The starting design is a nanobody modelled against HypA, a bacterial hydrogenase nickel incorporation protein. Its CDR3 loop lies along a target strand and reaches a neighbouring helix, while CDR1 rests farther along the same strand.

Target sequence: MHETALVKNLIHKLQRVCVEEKAERVVEVSVWLGALCHMSPDHFTEHFLQEASGTCAEHARLRIEASDDIDDPNAQDVLLQSLELETNDEALP

Starting binder sequence: EVKLVESGGGLVQPGGSLRLSCAASGRTIIPPEMGWYRQTPGKQRDLVAGIFVGGRTDYGDSVKGRFTISRDNTKNTVYLQMNSLKPEDTAVYYCAAADLRIAGDGVYFYWGQGTQVTVSS

This is the structural model for those sequences.
């Protein structure tokens, strides 16, 4: 999988969530990088900043946990583990 | 790193109600998908109810109309309101959360330790 395409898919998922939650922006995104995913935290960050520009995720903090466990069942994967959103009122439904 | 802590299980009479809670402690950040599964001895875990970060819900056929899942984003907590309980609802109830795979549509589930619900006279 090409690194740019992977990050574009993440950004599309985040934009969808912002619409569904009526959020103004994404504040924080947490991802987990499997030991065998062939993407460093620095590469992920670089692509994220590039692709997030102009979207609701543009200023989000990116937290990355990188695994070094090659026997992990998700070692070849990258996972979106959590996100934090900002709304105007934080109003309850 | 997200820890799921269930509470609210117990013994209840048929027709009674219980409210389960699942707290995603250790973070202010809510996993994209959370839900409840249940398991009886010798069987696989079955979906009870799921809720997505966008608010969409899904229910197992046997609990529709009786159970309601809800989410309090300010407390990182998901609730399962169980009404009109029947003996067949007796099971260990597991809170589950899902990380989204970035490369596709798949998910990775992880689980709490479970809370026993027993419906008996």
């Amino acid at each position: 999988m090409h690194e740019t395409a992977l990050v574009k898919n993440l950004i599309h998922k985040l934009q969808r969530v912002c619409v569904e939650e009526k959020a103004e922006r994404v504040v924080e995104v947490s991802v987990w990088l499997g030991a065998l995913c062939h993407m460093s935290p620095d590469h992920f960050t670089e692509h994220f900043l590039q692709e997030a520009s102009g979207t609701c995720a543009e200023h989000a903090r990116l937290r990355i946990e990188a695994s070094d466990d090659i026997d992990d069942p998700n070692a070849q994967d990258v996972l979106l583990q959590s996100l934090e959103l900002e709304t105007n009122d934080e109003a309850l439904p | 790193e997200v820890k799921l802590v269930e509470s609210g299980g117990g013994l209840v009479q048929p027709g009674g109600s219980l409210r389960l809670s699942c707290a995603a402690s250790g973070r202010t950040i809510i996993p994209p998908e959370m839900g409840w599964y249940r398991q009886t001895p010798g069987k696989q875990r079955d979906l009870v109810a799921g809720i997505f970060v966008g608010g969409r819900t899904d229910y197992g056929d046997s609990v529709k109309g009786r159970f309601t899942i809800s989410r309090d984003n300010t407390k990182n907590t998901v609730y399962l309101q169980m009404n009109s309980l029947k003996p067949e609802d007796t099971a260990v109830y597991y809170c589950a959360a899902a990380d989204l795979r970035i490369a596709g549509d798949g998910v990775y589930f992880y689980w709490g330790q479970g809370t026993q619900v027993t419906v008996s006279s």

Numbering is sequential along each chain rather than by an antibody scheme. Binder Leu100 and Ile102 form backbone hydrogen bonds with target Leu80 and Val78, respectively, and Ile102 also packs against Leu6 and Leu10 of the target helix. Between them, binder Arg101 forms a salt bridge with target Asp77. All structures and binding outcomes here are computational predictions, and none has been measured.

## Mutant 1

Problem: Binder Tyr108, in CDR3, packs against target Asn74 and Leu79. What does p.Tyr108Thr do?

Solution: The predicted effect is negative, so the starting design remains the template, the best design so far. No reliable pose emerges, but threonine is probably too short to replace the ring's packing.

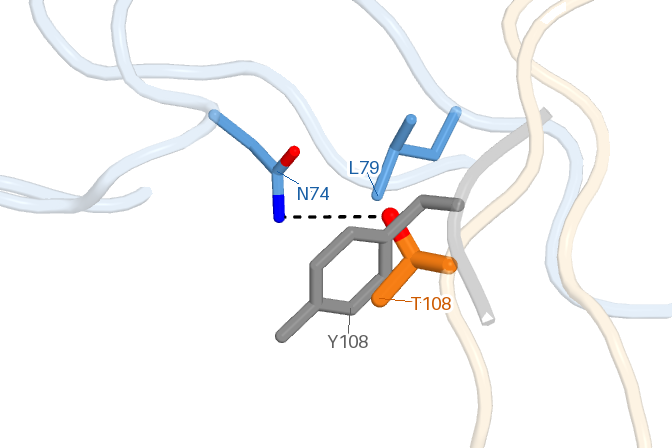
The p.Tyr108Thr site, with the old side chain gray, the new one orange, and target Asn74 and Leu79 blue. Throughout, dashed lines are the polar contacts of just the one model drawn; the discussion ignores those that don't recur across predictions.

## Mutant 2

Problem: In CDR3, binder Ala103 grazes target Leu6 and Asn9. How does p.Ala103Asp fare?

Solution: This edit has a negative predicted effect. The binder cannot be placed with confidence; a larger, charged group may be hard to accommodate beside the helix.

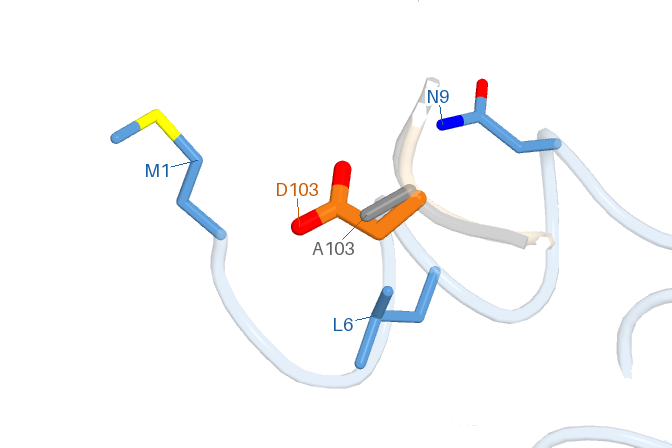
The p.Ala103Asp site with target Met1, Leu6 and Asn9.

## Mutant 3

Problem: Besides pairing with target Asp77, binder Arg101 hydrogen-bonds to Asn74 and lies against Leu79. What follows from p.Arg101Ala?

Solution: The predicted effect is negative, and the pose is uncertain. Alanine has neither charge nor reach, so it presumably forfeits those side-chain interactions.

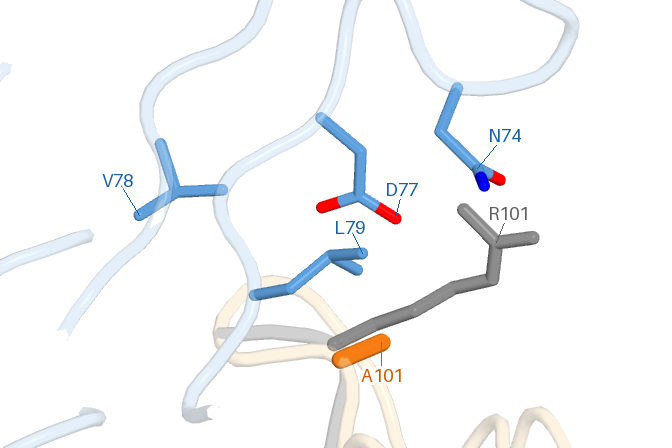
The p.Arg101Ala site with target Asn74, Asp77, Val78 and Leu79.

## Mutant 4

Problem: What if p.Arg101Phe replaces that same arginine, which contacts target Asn74, Asp77 and Leu79, with an aromatic residue?

Solution: Again the predicted effect is negative, with no dependable pose. Together with the alanine result, this suggests that bulk cannot substitute for arginine's charged, hydrogen-bonding tip.

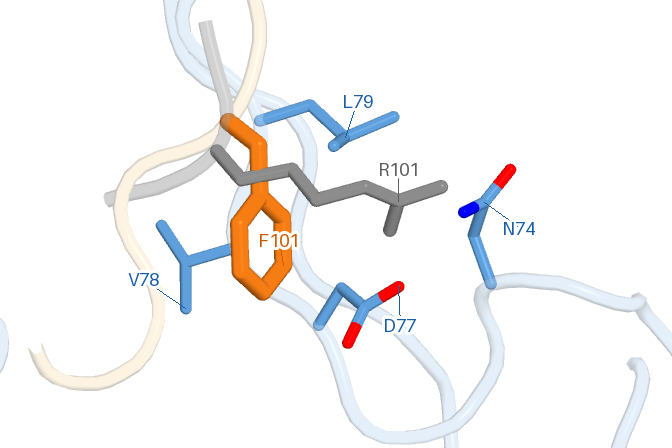
The p.Arg101Phe site with target Asn74, Asp77, Val78 and Leu79.

## Mutant 5

Problem: Binder Tyr110, at the end of CDR3, only brushes target Gln81. What comes of p.Tyr110Trp?

Solution: A negative effect is predicted. The model settles on no trustworthy arrangement, and the faint original contact does not explain why.

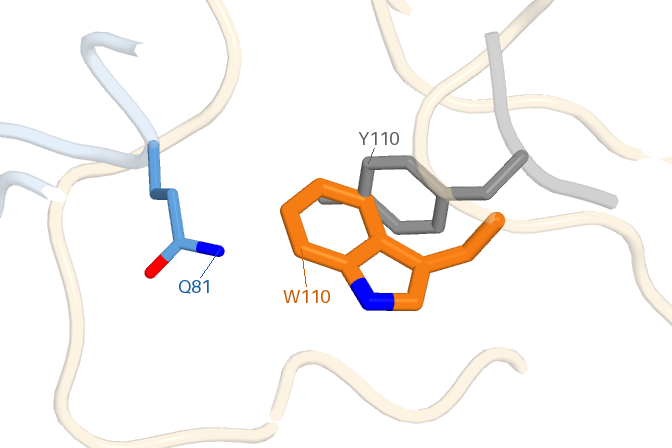
The p.Tyr110Trp mutant laid onto the template's pose, with target Gln81.

## Mutant 6

Problem: Binder Ile102 nestles among target Leu6, Leu10, Val78 and Leu79, its backbone bonding to Asn9 and Val78. How does p.Ile102Tyr compare?

Solution: Its predicted effect is negative. The placement is unresolved, but a long ring with a polar hydroxyl plausibly fits poorly in this nonpolar space between helix and strand.

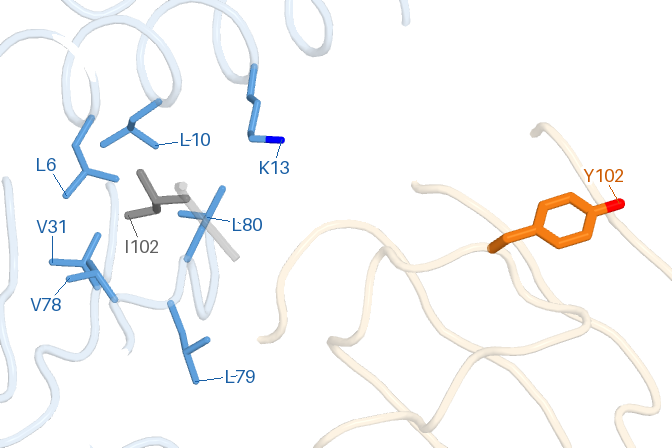
The p.Ile102Tyr mutant laid onto the template's pose, with target residues including Leu6, Leu10, Val78 and Leu79.

## Mutant 7

Problem: In CDR1, binder Pro32 rests on target Leu80. What happens with p.Pro32Val?

Solution: The predicted effect is strongly positive, and this mutant becomes the template. Val32 packs against target Leu80 and Ser82 and forms a backbone-to-backbone hydrogen bond with Gln81. Unlike proline, valine has a backbone NH and favors extended conformations, which may help the loop pair with the strand. Elsewhere, binder Arg27 gains contact with target Gln81, and binder Ile102 with target Lys13 and Asp77.

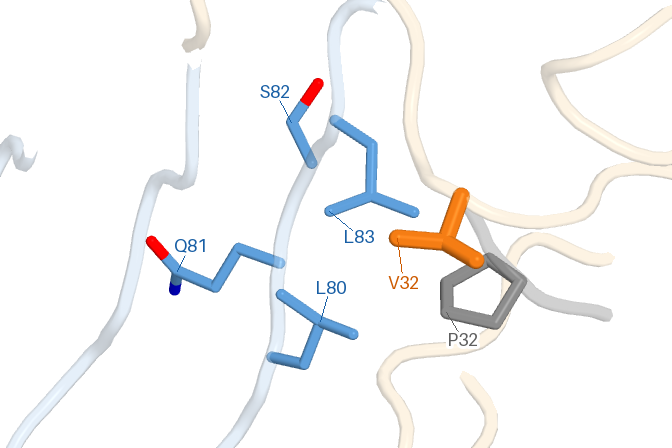
The p.Pro32Val site with target Leu80, Gln81, Ser82 and Leu83.

## Mutant 8

Problem: Binder Gly54, in CDR2, has only marginal contact with target Glu21 and Leu85. What does p.Gly54Arg bring?

Solution: The effect is predicted to be negative. Arg54 packs against target Glu21, Leu85 and Thr87 and makes a backbone hydrogen bond to Glu21, though no salt bridge appears. These contacts do not explain the decline; glycine's backbone freedom may matter in this turn.

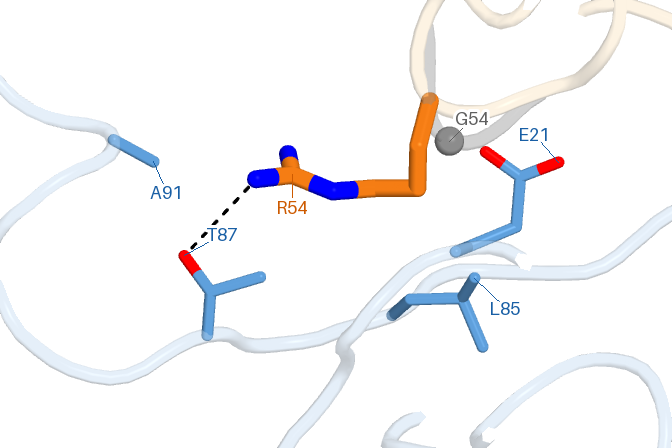
The p.Gly54Arg site with target Glu21, Leu85, Thr87 and Ala91.

## Mutant 9

Problem: In this template, binder Gly104 of CDR3 lightly touches target Lys13 and Asp77. How does p.Gly104Asp fare?

Solution: The predicted effect is negative. Asp104 makes a backbone hydrogen bond to target Lys13, and binder Arg101 gains a salt bridge, but Ile30 and Ile102 lose their backbone bonds to target Ser82 and Asn9, respectively. An acid near target Asp77, or reduced flexibility, may shift the loop.

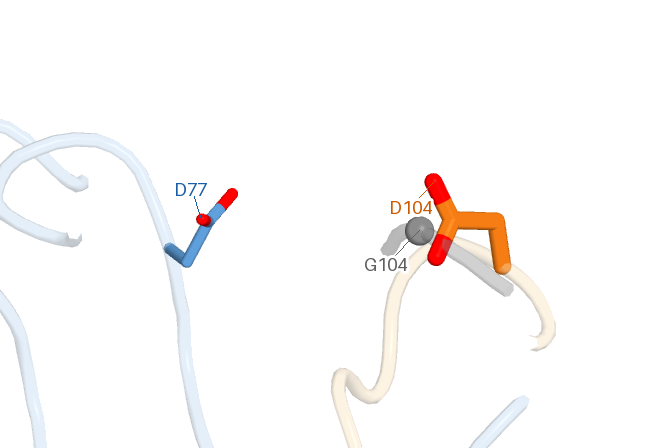
The p.Gly104Asp site with target Asp77.

## Mutant 10

Problem: Binder Phe52, in CDR2, leans on Glu21 of the target helix. What results from p.Phe52Val?

Solution: This change has a negative predicted effect. Val52 scarcely reaches Glu21. Although binder Arg101 gains contacts, Ile30 and Ile102 lose backbone bonds to target Ser82 and Asp77, respectively, suggesting that the ring helps seat the binder.

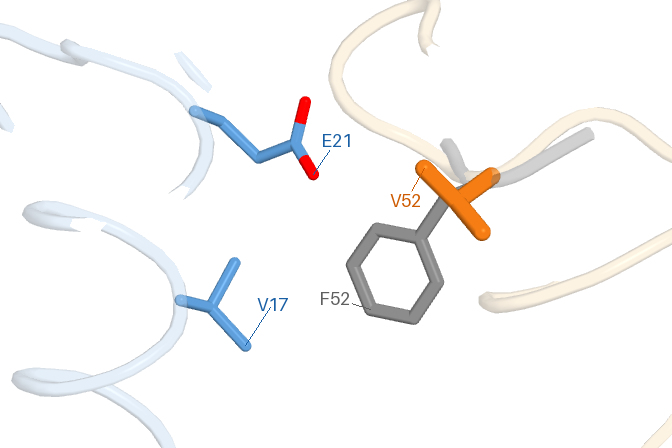
The p.Phe52Val site with target Val17 and Glu21.

## Mutant 11

Problem: Binder Ile29, in CDR1, sits against target Ser82. What does p.Ile29Phe do?

Solution: A positive effect is predicted, and the edit joins Val32 in the template. Phe29 packs against both Gln81 and Ser82 of the target, so its broad ring probably covers this stretch of strand better.

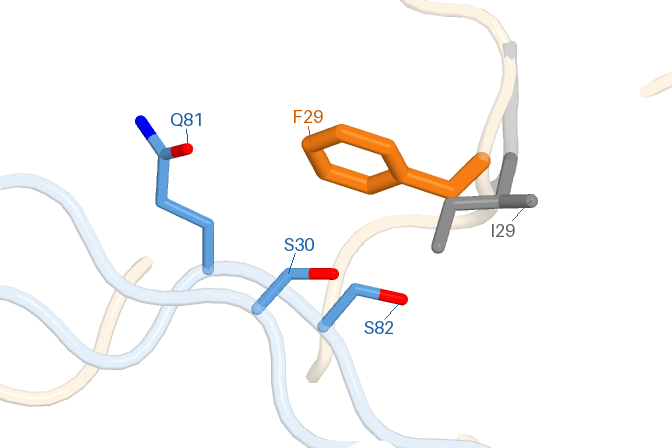
The p.Ile29Phe site with target Ser30, Gln81 and Ser82.

## Mutant 12

Problem: In CDR3, binder Asp99 lies against target Leu79 and Gln81. How does p.Asp99Leu compare?

Solution: The predicted effect is positive, and the template takes on Leu99 too. It contacts target Leu79, Leu80 and Gln81, likely suiting this partly nonpolar surface better than a charge does. Binder Ile30 gains backbone pairing with target Leu83, and binder Val53 and Ile102 gain contacts with the helix. In exchange, binder Arg27 leaves target Gln81, and Val32 loses its Leu80 packing and Gln81 bond.

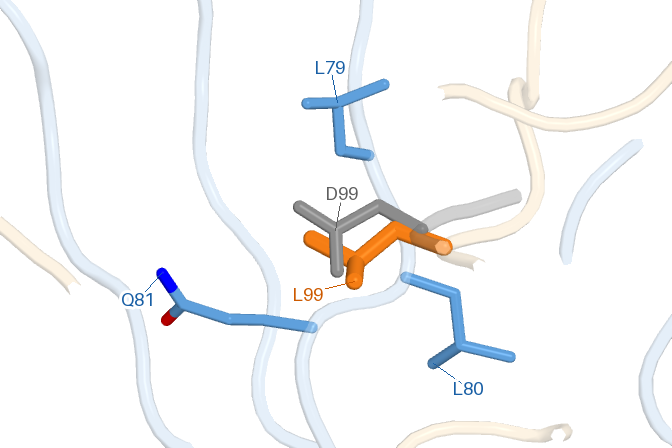
The p.Asp99Leu site with target Leu79, Leu80 and Gln81.

## Mutant 13

Problem: Binder Ala103 now packs against target Asp77 and makes a backbone hydrogen bond to it. What follows from p.Ala103Ser?

Solution: The predicted effect is strongly negative. Ser103 hydrogen-bonds to target Asp77 and Val78, but binder Ile102 loses packing with target Asn9 and backbone bonds to Lys13 and Asp77. Satisfying the hydroxyl may pull the loop out of a better arrangement.

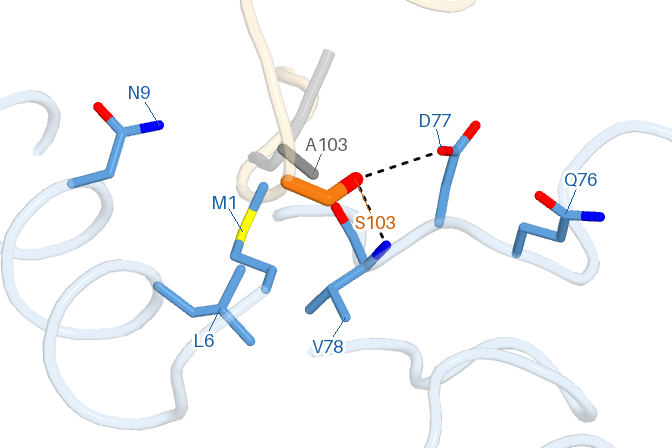
The p.Ala103Ser site with target residues including Asn9, Asp77 and Val78.

## Mutant 14

Problem: Binder Phe29 currently rests on target Gln81. With Leu99 present, what does the reversal p.Phe29Ile do?

Solution: Its predicted effect is negative. Ile29 only skims target Gln81 and Ser82, and binder Val53 loses contact with target Leu85. The ring's reach appears useful in this background too.

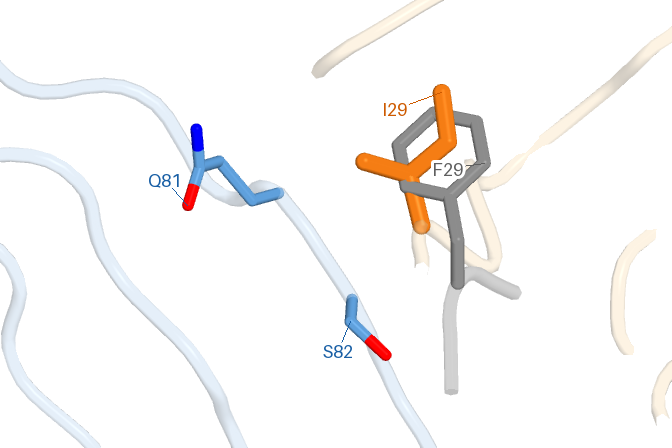
The p.Phe29Ile site with target Gln81 and Ser82.

## Mutant 15

Problem: Binder Ile102 packs among target Leu6, Asn9, Leu10 and Val78, with backbone bonds to Asn9, Lys13, Asp77 and Val78. What happens with p.Ile102Leu?

Solution: A large negative effect is predicted. Leu102 packs against target Leu10, Lys13 and Val78 but no longer Leu6 or Asn9, and the loop's backbone bonds to Lys13 disappear. Since the two residues are isomers, shape seems to matter beyond hydrophobicity.

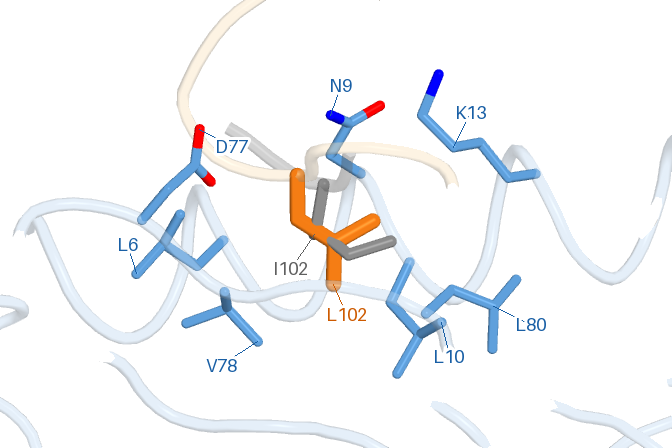
The p.Ile102Leu site with target residues including Leu6, Asn9, Leu10, Lys13 and Val78.

## Mutant 16

Problem: Binder Leu100 meets target Leu80 through both packing and backbone pairing. How does p.Leu100Lys fare?

Solution: The predicted effect is sharply negative, and no convincing pose is found. Lysine probably puts a charge against a nonpolar patch, with target Lys13 and Arg16 nearby as possible sources of repulsion.

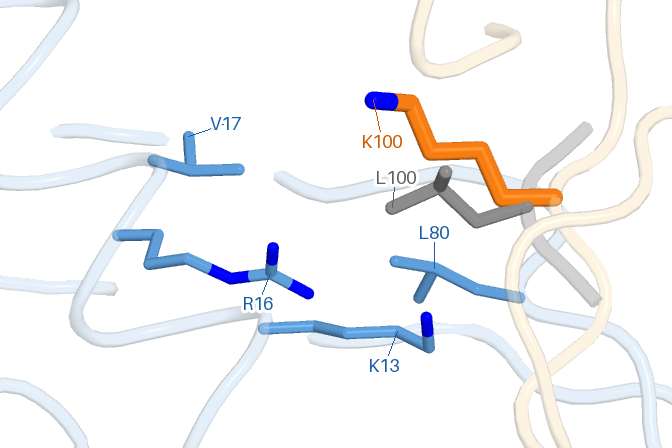
The p.Leu100Lys site with target Lys13, Arg16, Val17 and Leu80.

## Mutant 17

Problem: Binder Leu99 spans target Leu79, Leu80 and Gln81. What comes of p.Leu99His?

Solution: This edit has a strongly negative predicted effect. His99 keeps Leu79 and Gln81 but misses Leu80, and binder Ile30 loses its backbone bond to target Ser82. Like aspartate, histidine may be too polar or poorly shaped for this spot.

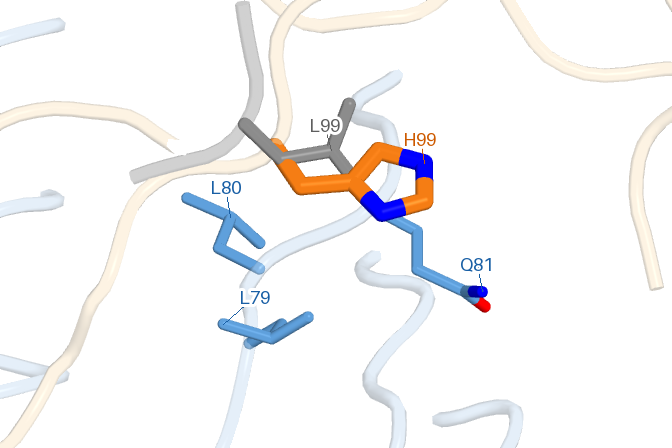
The p.Leu99His site with target Leu79, Leu80 and Gln81.

## Mutant 18

Problem: Binder Thr28, in CDR1, makes glancing contact with target Ser82. What does p.Thr28Ile bring?

Solution: The predicted effect is negative, by a wide margin. Ile28 merely brushes target Gln81. Binder Ile30 loses its bond to target Ser82, while Ile102 trades contacts with target Asn9 and Lys13 for Leu79 and Leu80. The local contact explains little, but the binder as a whole may shift.

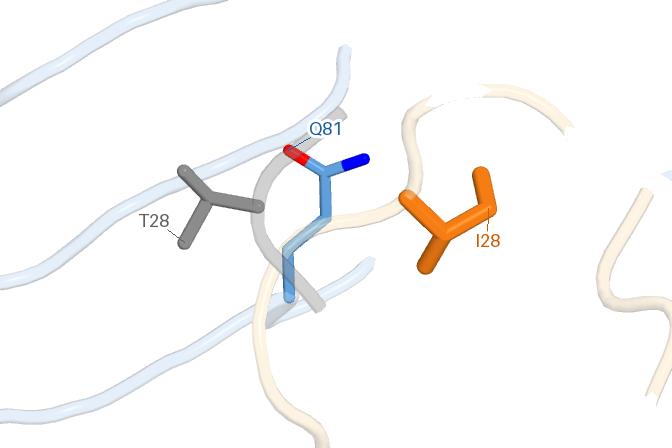
The p.Thr28Ile site with target Gln81, the old binder laid onto the new pose.

## Mutant 19

Problem: Binder Ala103 touches target Asp77 and bonds to it through the backbone. What does p.Ala103Asp do in the present template?

Solution: A strongly negative effect is predicted. There is no reliable pose to inspect, but crowding and repulsion from target Asp77 are plausible. The serine result also fits a preference for a small, nonpolar residue here.

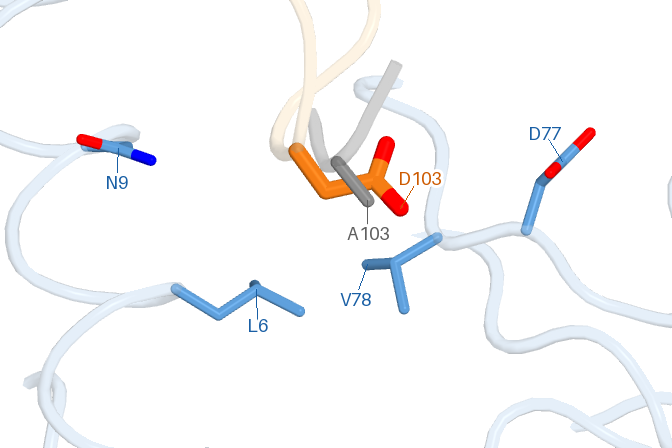
The p.Ala103Asp site with target Leu6, Asn9, Asp77 and Val78.

## The best design and the target's preferences

The best design is mutant 12, p.Ile29Phe + p.Pro32Val + p.Asp99Leu. Relative to the start, the combined predicted effect is strongly positive, and the interface is modelled with confidence.

Final binder sequence: EVKLVESGGGLVQPGGSLRLSCAASGRTFIPVEMGWYRQTPGKQRDLVAGIFVGGRTDYGDSVKGRFTISRDNTKNTVYLQMNSLKPEDTAVYYCAAALLRIAGDGVYFYWGQGTQVTVSS

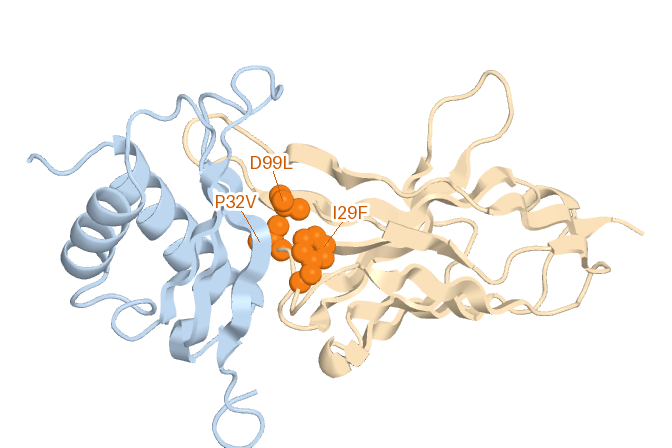
The whole final complex, with the target pale blue, the binder pale orange and the side chains that differ from the start as orange spheres.

The predictions favor a binder that pairs its backbone with the target strand from Val78 to Leu83, through binder Ile30, Leu100 and Ile102. CDR3 carries most of the interface. There they favor nonpolar leucines at 99 and 100, the charged reach of Arg101, the particular branching of Ile102, small Ala103 and Gly104, and the ring of Tyr108.

In CDR1, the preference is for aromatic Phe29 and for valine over proline at 32. Valine may act through loop shape, since its initial contacts do not persist in the final model. In CDR2, binder Val53 packs against target Glu21, Leu83 and Leu85, and binder Arg56 forms a salt bridge with Glu21, though neither binder position is tested by an edit.

The predictions disfavor polar or charged replacements at binder positions 99, 100, 103 and 104, reshaping Ile102, and shrinking Phe52 or Tyr108. They also favor keeping Thr28, Gly54 and Tyr110 over the larger residues tried: a light contact does not imply room to grow, and added contacts alone do not ensure better predicted binding.